# Redesigning a minibinder against a DUF2383 domain-containing protein

The target was a bacterial DUF2383 domain-containing protein.

Target sequence: MPSSREDVKTRIDAIEESYEFFLAYAAQGLTSDQGSKSGGQLRGFLSKTETALDGLRSAFDSLVAEESLKPSDTWSDVLEVLERDASATLATVRLVSVQEGISSQLIDNLNANIHFRALLTDLFLMDELIGA

Starting minibinder: SKELKRKRRRVKLKIEMAKMDMQQAEHELKQLAEHGDPGDPDVQARMRYLEEKLEFLEVMLKVLQQQLKDVEAAIAADDAADNQ

Predicted structure:
């Protein structure tokens, strides 16, 4: 089984890779994801993002416990912030995912979503703190 | 290495996010300049804040661009070592 550190790193990588694709998709000027190769890839990255976000707080909790990261109450406070940002982002991604057509403009709005942006900055901080 | 390539992607994402922040600040500053009451102290304070934010973001972008250059050089050096 992968370690908690590996699980967290994999989830962060998946979210960042997905966002990179979303930026590229937003630039394509497509009116819909239907009938294009990029659209098939988009749905894959939306699903990958959902998978990475689901249980993200729990993955970090396991890492904190396994590596005895201290102070535990300070970690818990920050992970509560991460959980709220991740939950809001997940809800937004799911709403986008259920649309019959997903335009480049809709993804541009997803990329600018304040909860998604906050989640990314949370993960930049957390990845730095846990190190390589 | 894989960790260096992950760092490159993250630095690139930070650059794009900073550019988005700059675009938003520039847009709001333009709106205030065109539609705001220049005698209103709240408008004046907001414009000053946005100008200071833009100055900070420009410095941050330069730092991030240097970080990108450094990580790309490290990747190139790592690749060269693997070929010996």
């Amino acid at each position: 089984m992968p370690s908690s550190r590996e699980d967290v790193k994999t989830r962060i990588d998946a979210i960042e890779e997905s966002y990179e694709f979303f930026l590229a998709y937003a630039a394509q000027g497509l009116t819909s994801d239907q009938g294009s190769k990029s659209g098939g890839q988009l749905r894959g990255f939306l699903s990958k993002t959902e998978t990475a976000l689901d249980g993200l707080r729990s993955a970090f909790d396991s890492l904190v416990a396994e590596e005895s990261l201290k102070p535990s109450d300070t970690w818990s406070d920050v992970l509560e912030v991460l959980e709220r940002d991740a939950s809001a982002t997940l809800a937004t991604v799911r709403l986008v995912s259920v649309q019959e057509g997903i335009s480049s403009q809709l993804i541009d709005n997803l990329n600018a979503n304040i909860h998604f942006r906050a989640l990314l900055t949370d993960l930049f901080l957390m990845d730095e703190l846990i190190g390589a | 290495s894989k960790e260096l390539k992950r760092k490159r992607r993250r630095v690139k994402l930070k650059i794009e996010m900073a550019k988005m922040d700059m675009q938003q600040a520039e847009h709001e500053l333009k709106q205030l300049a065109e539609h705001g009451d220049p005698g209103d102290p709240d408008v004046q304070a907001r414009m000053r804040y946005l100008e200071e934010k833009l100055e900070f973001l420009e410095v941050m972008l330069k730092v991030l661009q240097q970080q990108l250059k450094d990580v790309e050089a490290a990747i190139a050096a790592d690749d060269a070592a693997d070929n010996q």

Every structure and every effect on binding described here came from a prediction model, so each is presumably a reasonable guess, but none was measured.

## Step 1: R9M/E16Q

The first step made two replacements in the binder's first helix, R9M/E16Q, and the modelled interface deteriorated sharply. In the starting design, binder Arg9 formed salt bridges with target Asp13 and Glu20 and lay against target Glu16 and Glu17, while the binder's own Glu16 rested on target Leu23. The variant could not be placed reliably on the target. Taking a positive charge away from so acidic a patch was the likely trouble, though the two replacements were not separated. The starting sequence remained the working design.

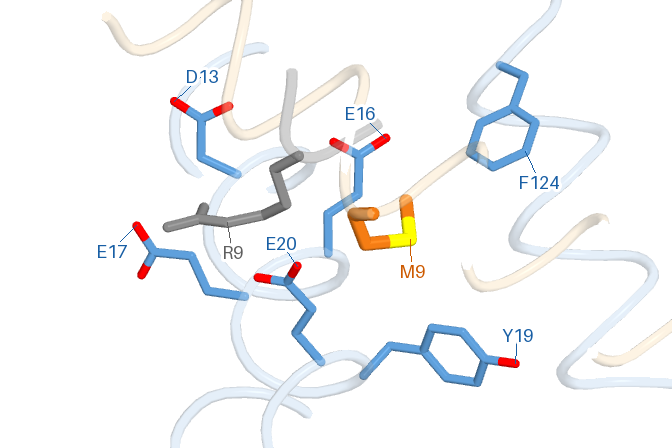
R9M is shown near target Asp13, Glu16, Glu17 and Glu20, with the old side chain gray, the new one orange and target residues blue. Dashes in these pictures mark polar contacts in a single prediction; the text follows the consensus of the predictions, so the two can differ.

## Step 2: Q24D/E72K

Next came Q24D/E72K, which was predicted to stabilize the complex. Binder Gln24 had made no lasting contact, but Asp24 formed a salt bridge with target Arg117, already a partner of binder Asp21. Binder Met20 also reached target Asn111, while binder Met17 lost a backbone hydrogen bond to Arg117. Position 72, on the binder's second helix, had no steady partner before or after, so the new charge pair seemed the likelier explanation. Both replacements entered the working design.

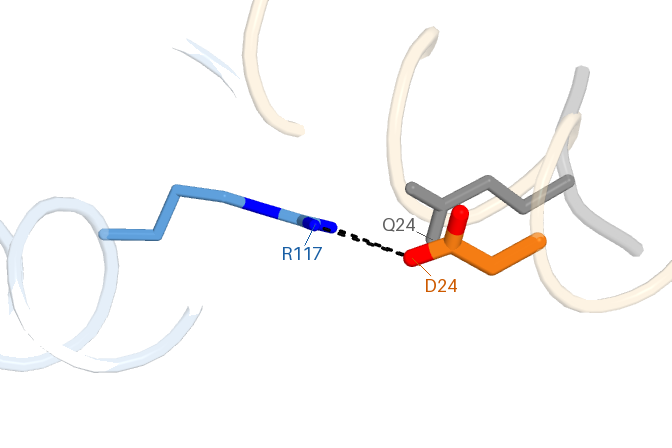
Q24D is shown beside target Arg117.

## Step 3: D24N

With D24N alone, predicted binding was weaker. Asparagine has nearly the shape of aspartate but no charge, and binder Asn24 no longer held on to target Arg117. That comparison suggested that the negative charge was what made this position useful. Asp24 stayed.

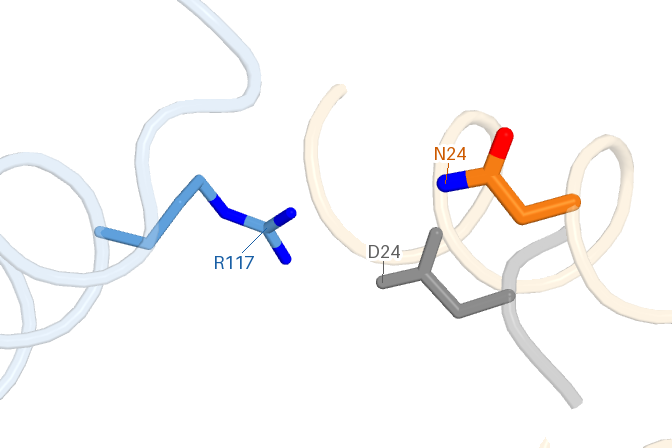
D24N appears with target Arg117.

## Step 4: L13I/D21T

The pair L13I/D21T left predicted binding about the same. Binder Ile13 kept leucine's contacts with target Glu16 and Tyr19 but let go of target Glu20, which now paired with binder Lys12. Binder Met20 gained target Ala112. Meanwhile, binder Thr21 only grazed target Arg117, where aspartate had made a salt bridge. A gain and a loss may have cancelled, and neither replacement was kept at this step.

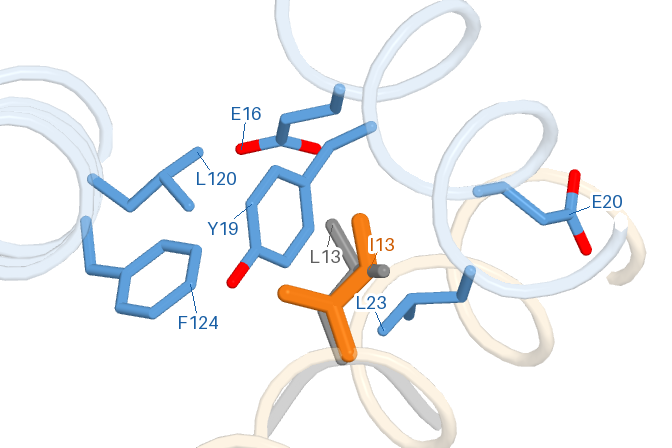
L13I is drawn among target Glu16, Tyr19, Glu20, Leu120 and Phe124.

## Step 5: R9S

The single replacement R9S was expected to hurt badly. Binder Ser9 managed a hydrogen bond to target Glu20, but arginine's salt bridges and its packing along the acidic helix were gone. Here the loss belonged to position 9 alone, and serine was presumably both too short and too neutral for the job. The working design kept Arg9.

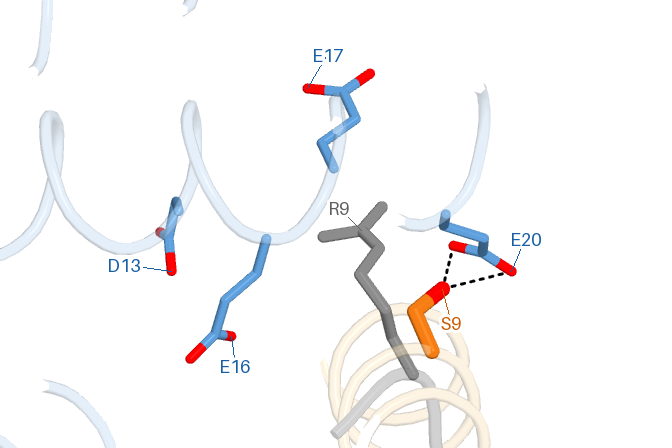
R9S is shown with target Asp13, Glu16, Glu17 and Glu20.

## Step 6: R6N/R9N

Turning two arginines into asparagines, R6N/R9N, gave a design far inferior by the score. Binder Arg6 had paired with target Asp13, and binder Arg9 with target Asp13 and Glu20. Without them, no trustworthy binding arrangement emerged, so there were no new contacts to read. Neutral amides apparently could not stand in for these charges, and the variant was dropped.

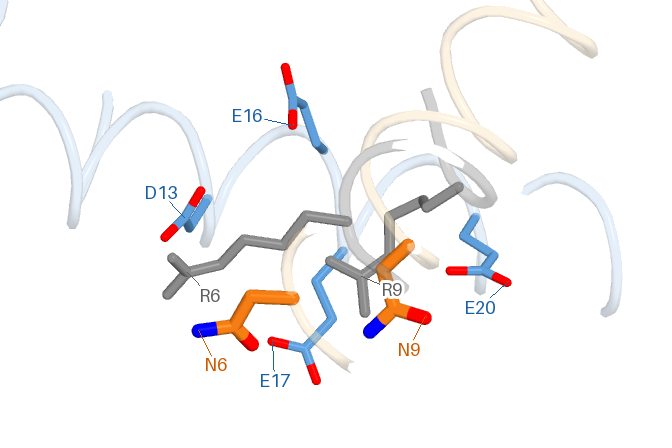
R6N/R9N appears near target Asp13, Glu16, Glu17 and Glu20.

## Step 7: L13F/K14Q

L13F/K14Q was predicted to destabilize the complex greatly. Binder Phe13 touched target Tyr19 and Leu120 but gave up target Glu16 and Glu20, and binder Gln14 lost lysine's contact with target Phe124. The whole binder shifted. Its Arg6 and Arg8 found new salt bridges, to target Asp127 and Glu20 respectively, but its Met17 came away from target Leu120 and Phe124, and its Met20 from target Asn111. Perhaps the ring was too bulky, and the new charge pairs could not repay the lost packing. Both replacements were discarded.

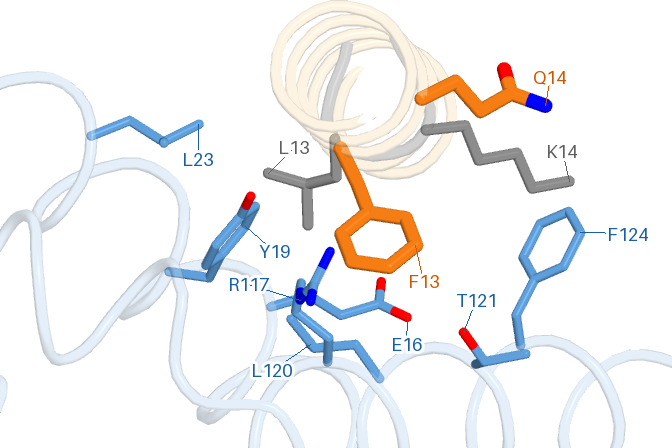
L13F/K14Q is drawn with target Glu16, Tyr19, Leu120 and Phe124.

## Step 8: E16R/M20Q

Predicted binding was much weaker with E16R/M20Q. Binder Arg16 lay on target Leu23 as glutamate had, and binder Gln20 kept target Arg117 but lost target Asn111. So small a change in contacts did not explain so large a drop. Losing methionine's nonpolar surface, or adding positive charge to an already basic helix, might have contributed. The working design was unchanged.

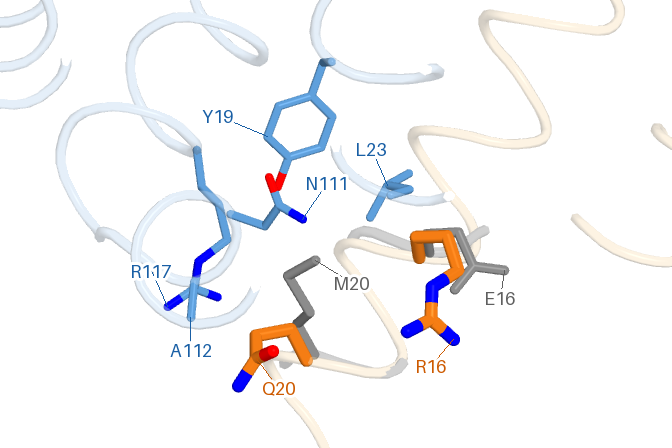
E16R/M20Q is shown with target Leu23, Asn111, Ala112 and Arg117.

## Step 9: L13I

L13I was then tried on its own, and the modelled interface improved. As before, binder Ile13 sat against target Glu16 and Tyr19 and released target Glu20, which formed a salt bridge with binder Lys12. Isoleucine branches closer to the backbone than leucine, and that shape may have left room for the pairing. In hindsight, D21T had probably offset this benefit in step 4. Ile13 joined the working design.

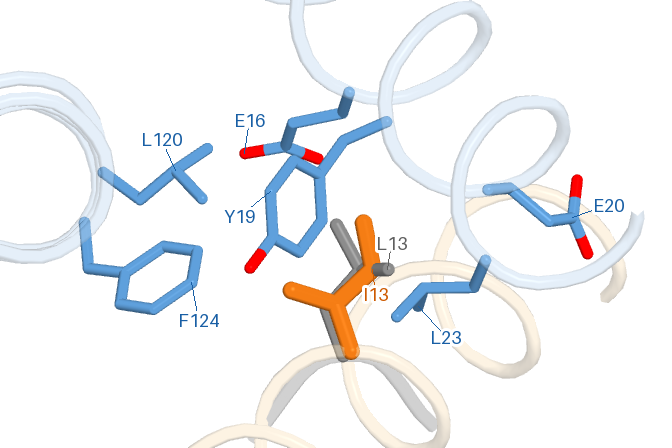
L13I appears among target Glu16, Tyr19, Glu20, Leu120 and Phe124.

## Step 10: V43A

V43A made essentially no difference to the prediction. Position 43 lay on the binder's second helix, and neither valine nor alanine kept any contact with the target, so trimming it presumably left the binding face undisturbed. Val43 was retained.

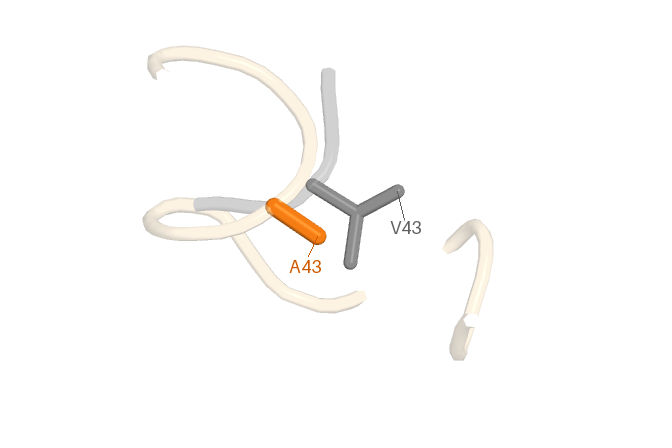
V43A is shown with no target residue close enough to draw.

## Step 11: I13L/D21Q

The combination I13L/D21Q was expected to hurt considerably. With leucine back at binder position 13, that side chain touched target Glu20 again and lost target Tyr19, and the salt bridge from binder Lys12 disappeared. Binder Gln21 also only brushed target Arg117. Two separate charge pairs had gone at once, which plausibly accounted for the size of the loss. The working design kept Ile13 and Asp21.

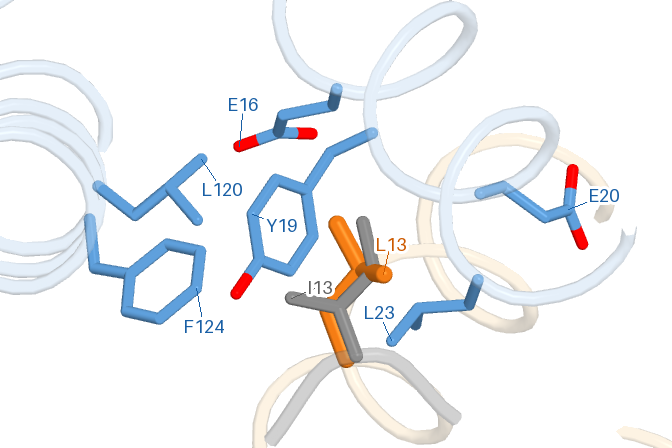
I13L is drawn near target Glu16, Tyr19, Glu20 and Leu23.

## Step 12: R9M/E16F

Under R9M/E16F the modelled interface deteriorated severely. As in the first step, a variant with methionine at binder position 9 had no dependable placement on the target. Whether binder Phe16 could have suited target Leu23 therefore stayed unknown. The missing arginine was again the main suspect, and the pair was set aside.

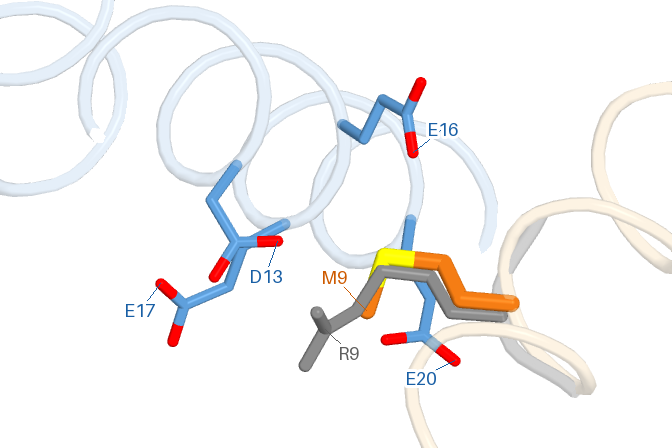
R9M, laid onto the earlier design's pose, is shown with target Asp13, Glu16, Glu17 and Glu20.

## Step 13: R9L/R10K

R9L/R10K was inferior by the score, though less drastically than the earlier variants lacking Arg9. Binder Leu9 still packed along target Glu16, Glu17 and Glu20, but without salt bridges. Binder Lys10 preserved arginine's bridges to target Glu16 and Asp127 and its contact with target Phe124, which binder Ile13 now touched too. The retained packing may have softened the loss of charge at position 9. Neither replacement was carried forward.

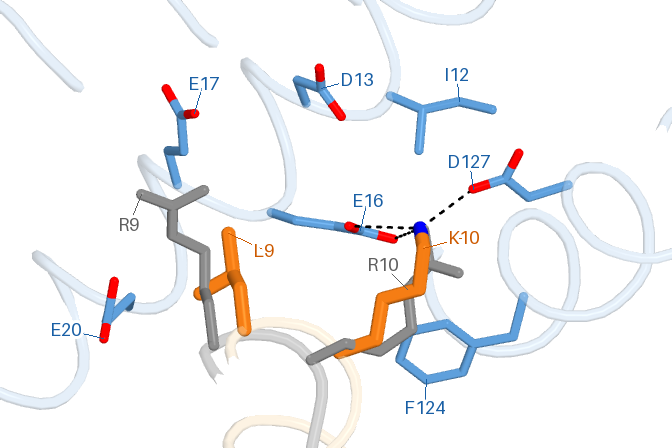
R9L/R10K appears with target Glu16, Glu17, Glu20, Phe124 and Asp127.

## Step 14: E16A/M17I

With E16A/M17I, predicted binding was stronger. Binder Ala16 still touched target Leu23, now without bringing a carboxylate to a nonpolar residue on an acidic helix. Binder Ile17 kept target Arg117 and Leu120 but lost target Phe124, which binder Ile13 picked up. Binder Arg10 stopped packing against target Asp127, though their salt bridge survived. Less charge repulsion or a better hydrophobic fit could have been responsible, and neither replacement could be credited alone. Both went into the working design.

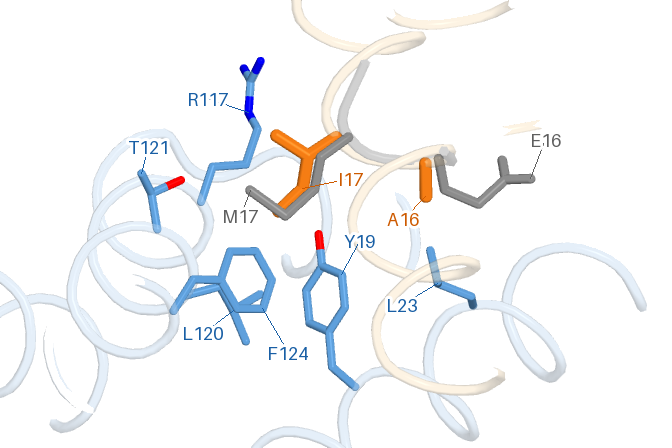
E16A/M17I is shown with target Leu23, Arg117, Leu120 and Phe124.

## Step 15: R9Q/I13M

R9Q/I13M was predicted to destabilize the complex substantially. Binder Gln9 hydrogen-bonded to the backbone of target Glu16 and touched target Glu20, but Glu20 lost its salt bridges to both binder positions 9 and 12. Binder Met13 kept target Glu16 and Tyr19 while missing target Leu120 and Phe124, which isoleucine had reached. Renewed packing of binder Arg10 on target Asp127 and binder Ile17 on Phe124 evidently did not compensate, and the variant was rejected.

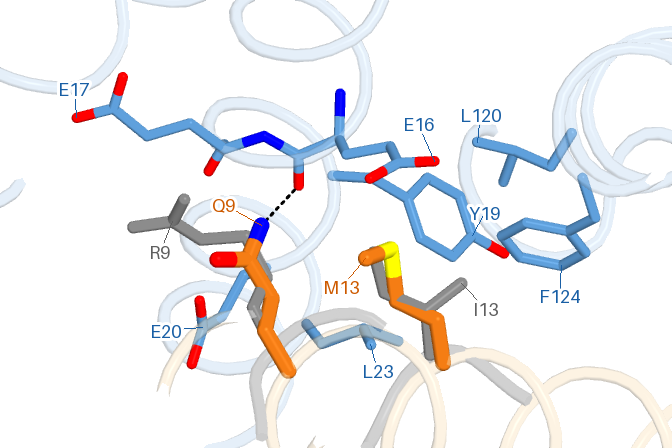
R9Q/I13M is drawn among target Glu16, Tyr19, Glu20, Leu120 and Phe124.

## Step 16: R9D/D24Y

After R9D/D24Y, predicted binding was far weaker. Binder Asp9 put a negative charge close to target Glu20, where arginine had supplied an attraction. Binder Tyr24 lay against target Ala112 and Arg117 but gave up aspartate's salt bridge. Both changes probably cost something, given the earlier single replacements at these positions. The working design stayed as it was.

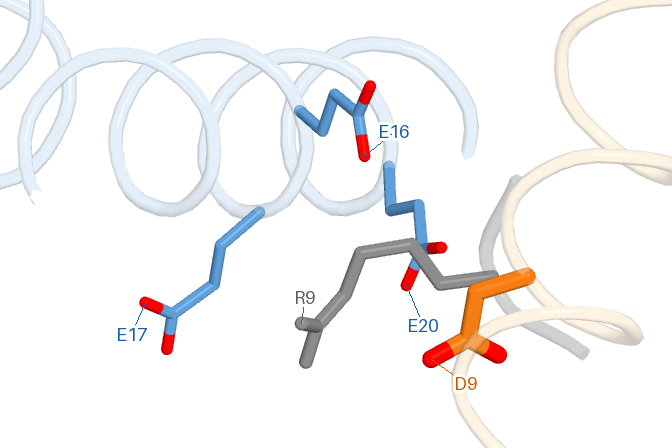
R9D appears beside target Glu16, Glu17 and Glu20.

## Step 17: M20F/D21Y

Two aromatic replacements, M20F/D21Y, came out about level by the score. Binder Phe20 touched target Asn111, Ala112 and Arg117, just as methionine had. Binder Tyr21 traded the salt bridge for packing against target Ile114 and Arg117, and binder Ile17 gained target Phe124. The added packing may have balanced the lost charge pair. The working design kept Met20 and Asp21.

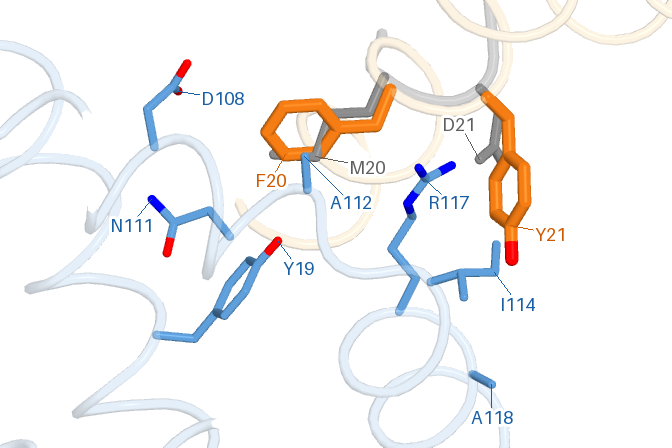
M20F/D21Y is shown with target Asn111, Ala112, Ile114 and Arg117.

## The final design: L13I/E16A/M17I/Q24D/E72K

The best design was the one from step 14, which also carried the replacements from steps 2 and 9. It was far superior to the start by the score, and its interface was predicted with confidence.

Final sequence: SKELKRKRRRVKIKIAIAKMDMQDAEHELKQLAEHGDPGDPDVQARMRYLEEKLEFLEVMLKVLQQQLKDVKAAIAADDAADNQ

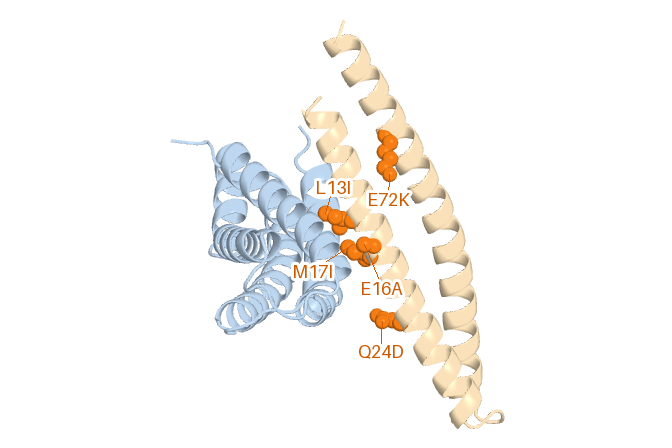
The whole final complex is shown with the target pale blue, the binder pale orange and the side chains that differ from the start as orange spheres.

## What this target wanted from a binder

The predictions favored a single binding helix that was positive at one end, nonpolar in the middle and negative at the other. At the positive end, binder Arg6, Arg9, Arg10 and Lys12 met target Asp13, Glu16, Glu20 and Asp127. Arginine at position 9 was the clearest preference, since every variant without it fared worse, although only serine was tested alone.

In the middle, the predictions favored compact nonpolar side chains. Binder Ile13 and Ile17 together covered target Tyr19, Leu120 and Phe124, with binder Lys14 also against Phe124 and Ala16 on target Leu23. Further along, binder Met20 lay over target Asn111, Ala112 and Arg117, and binder Asp21 and Asp24 both paired with that arginine.

The things to avoid were a neutral or acidic residue at binder position 9 and neutral polar residues at 21 or 24. Aromatic residues at 20 and 21 were tolerated together, without gain. Phenylalanine or methionine at 13, glutamine at 14 or 20, and arginine at 16 appeared only in pairs predicted to bind much more weakly, so they called for caution even though their separate effects remained unknown.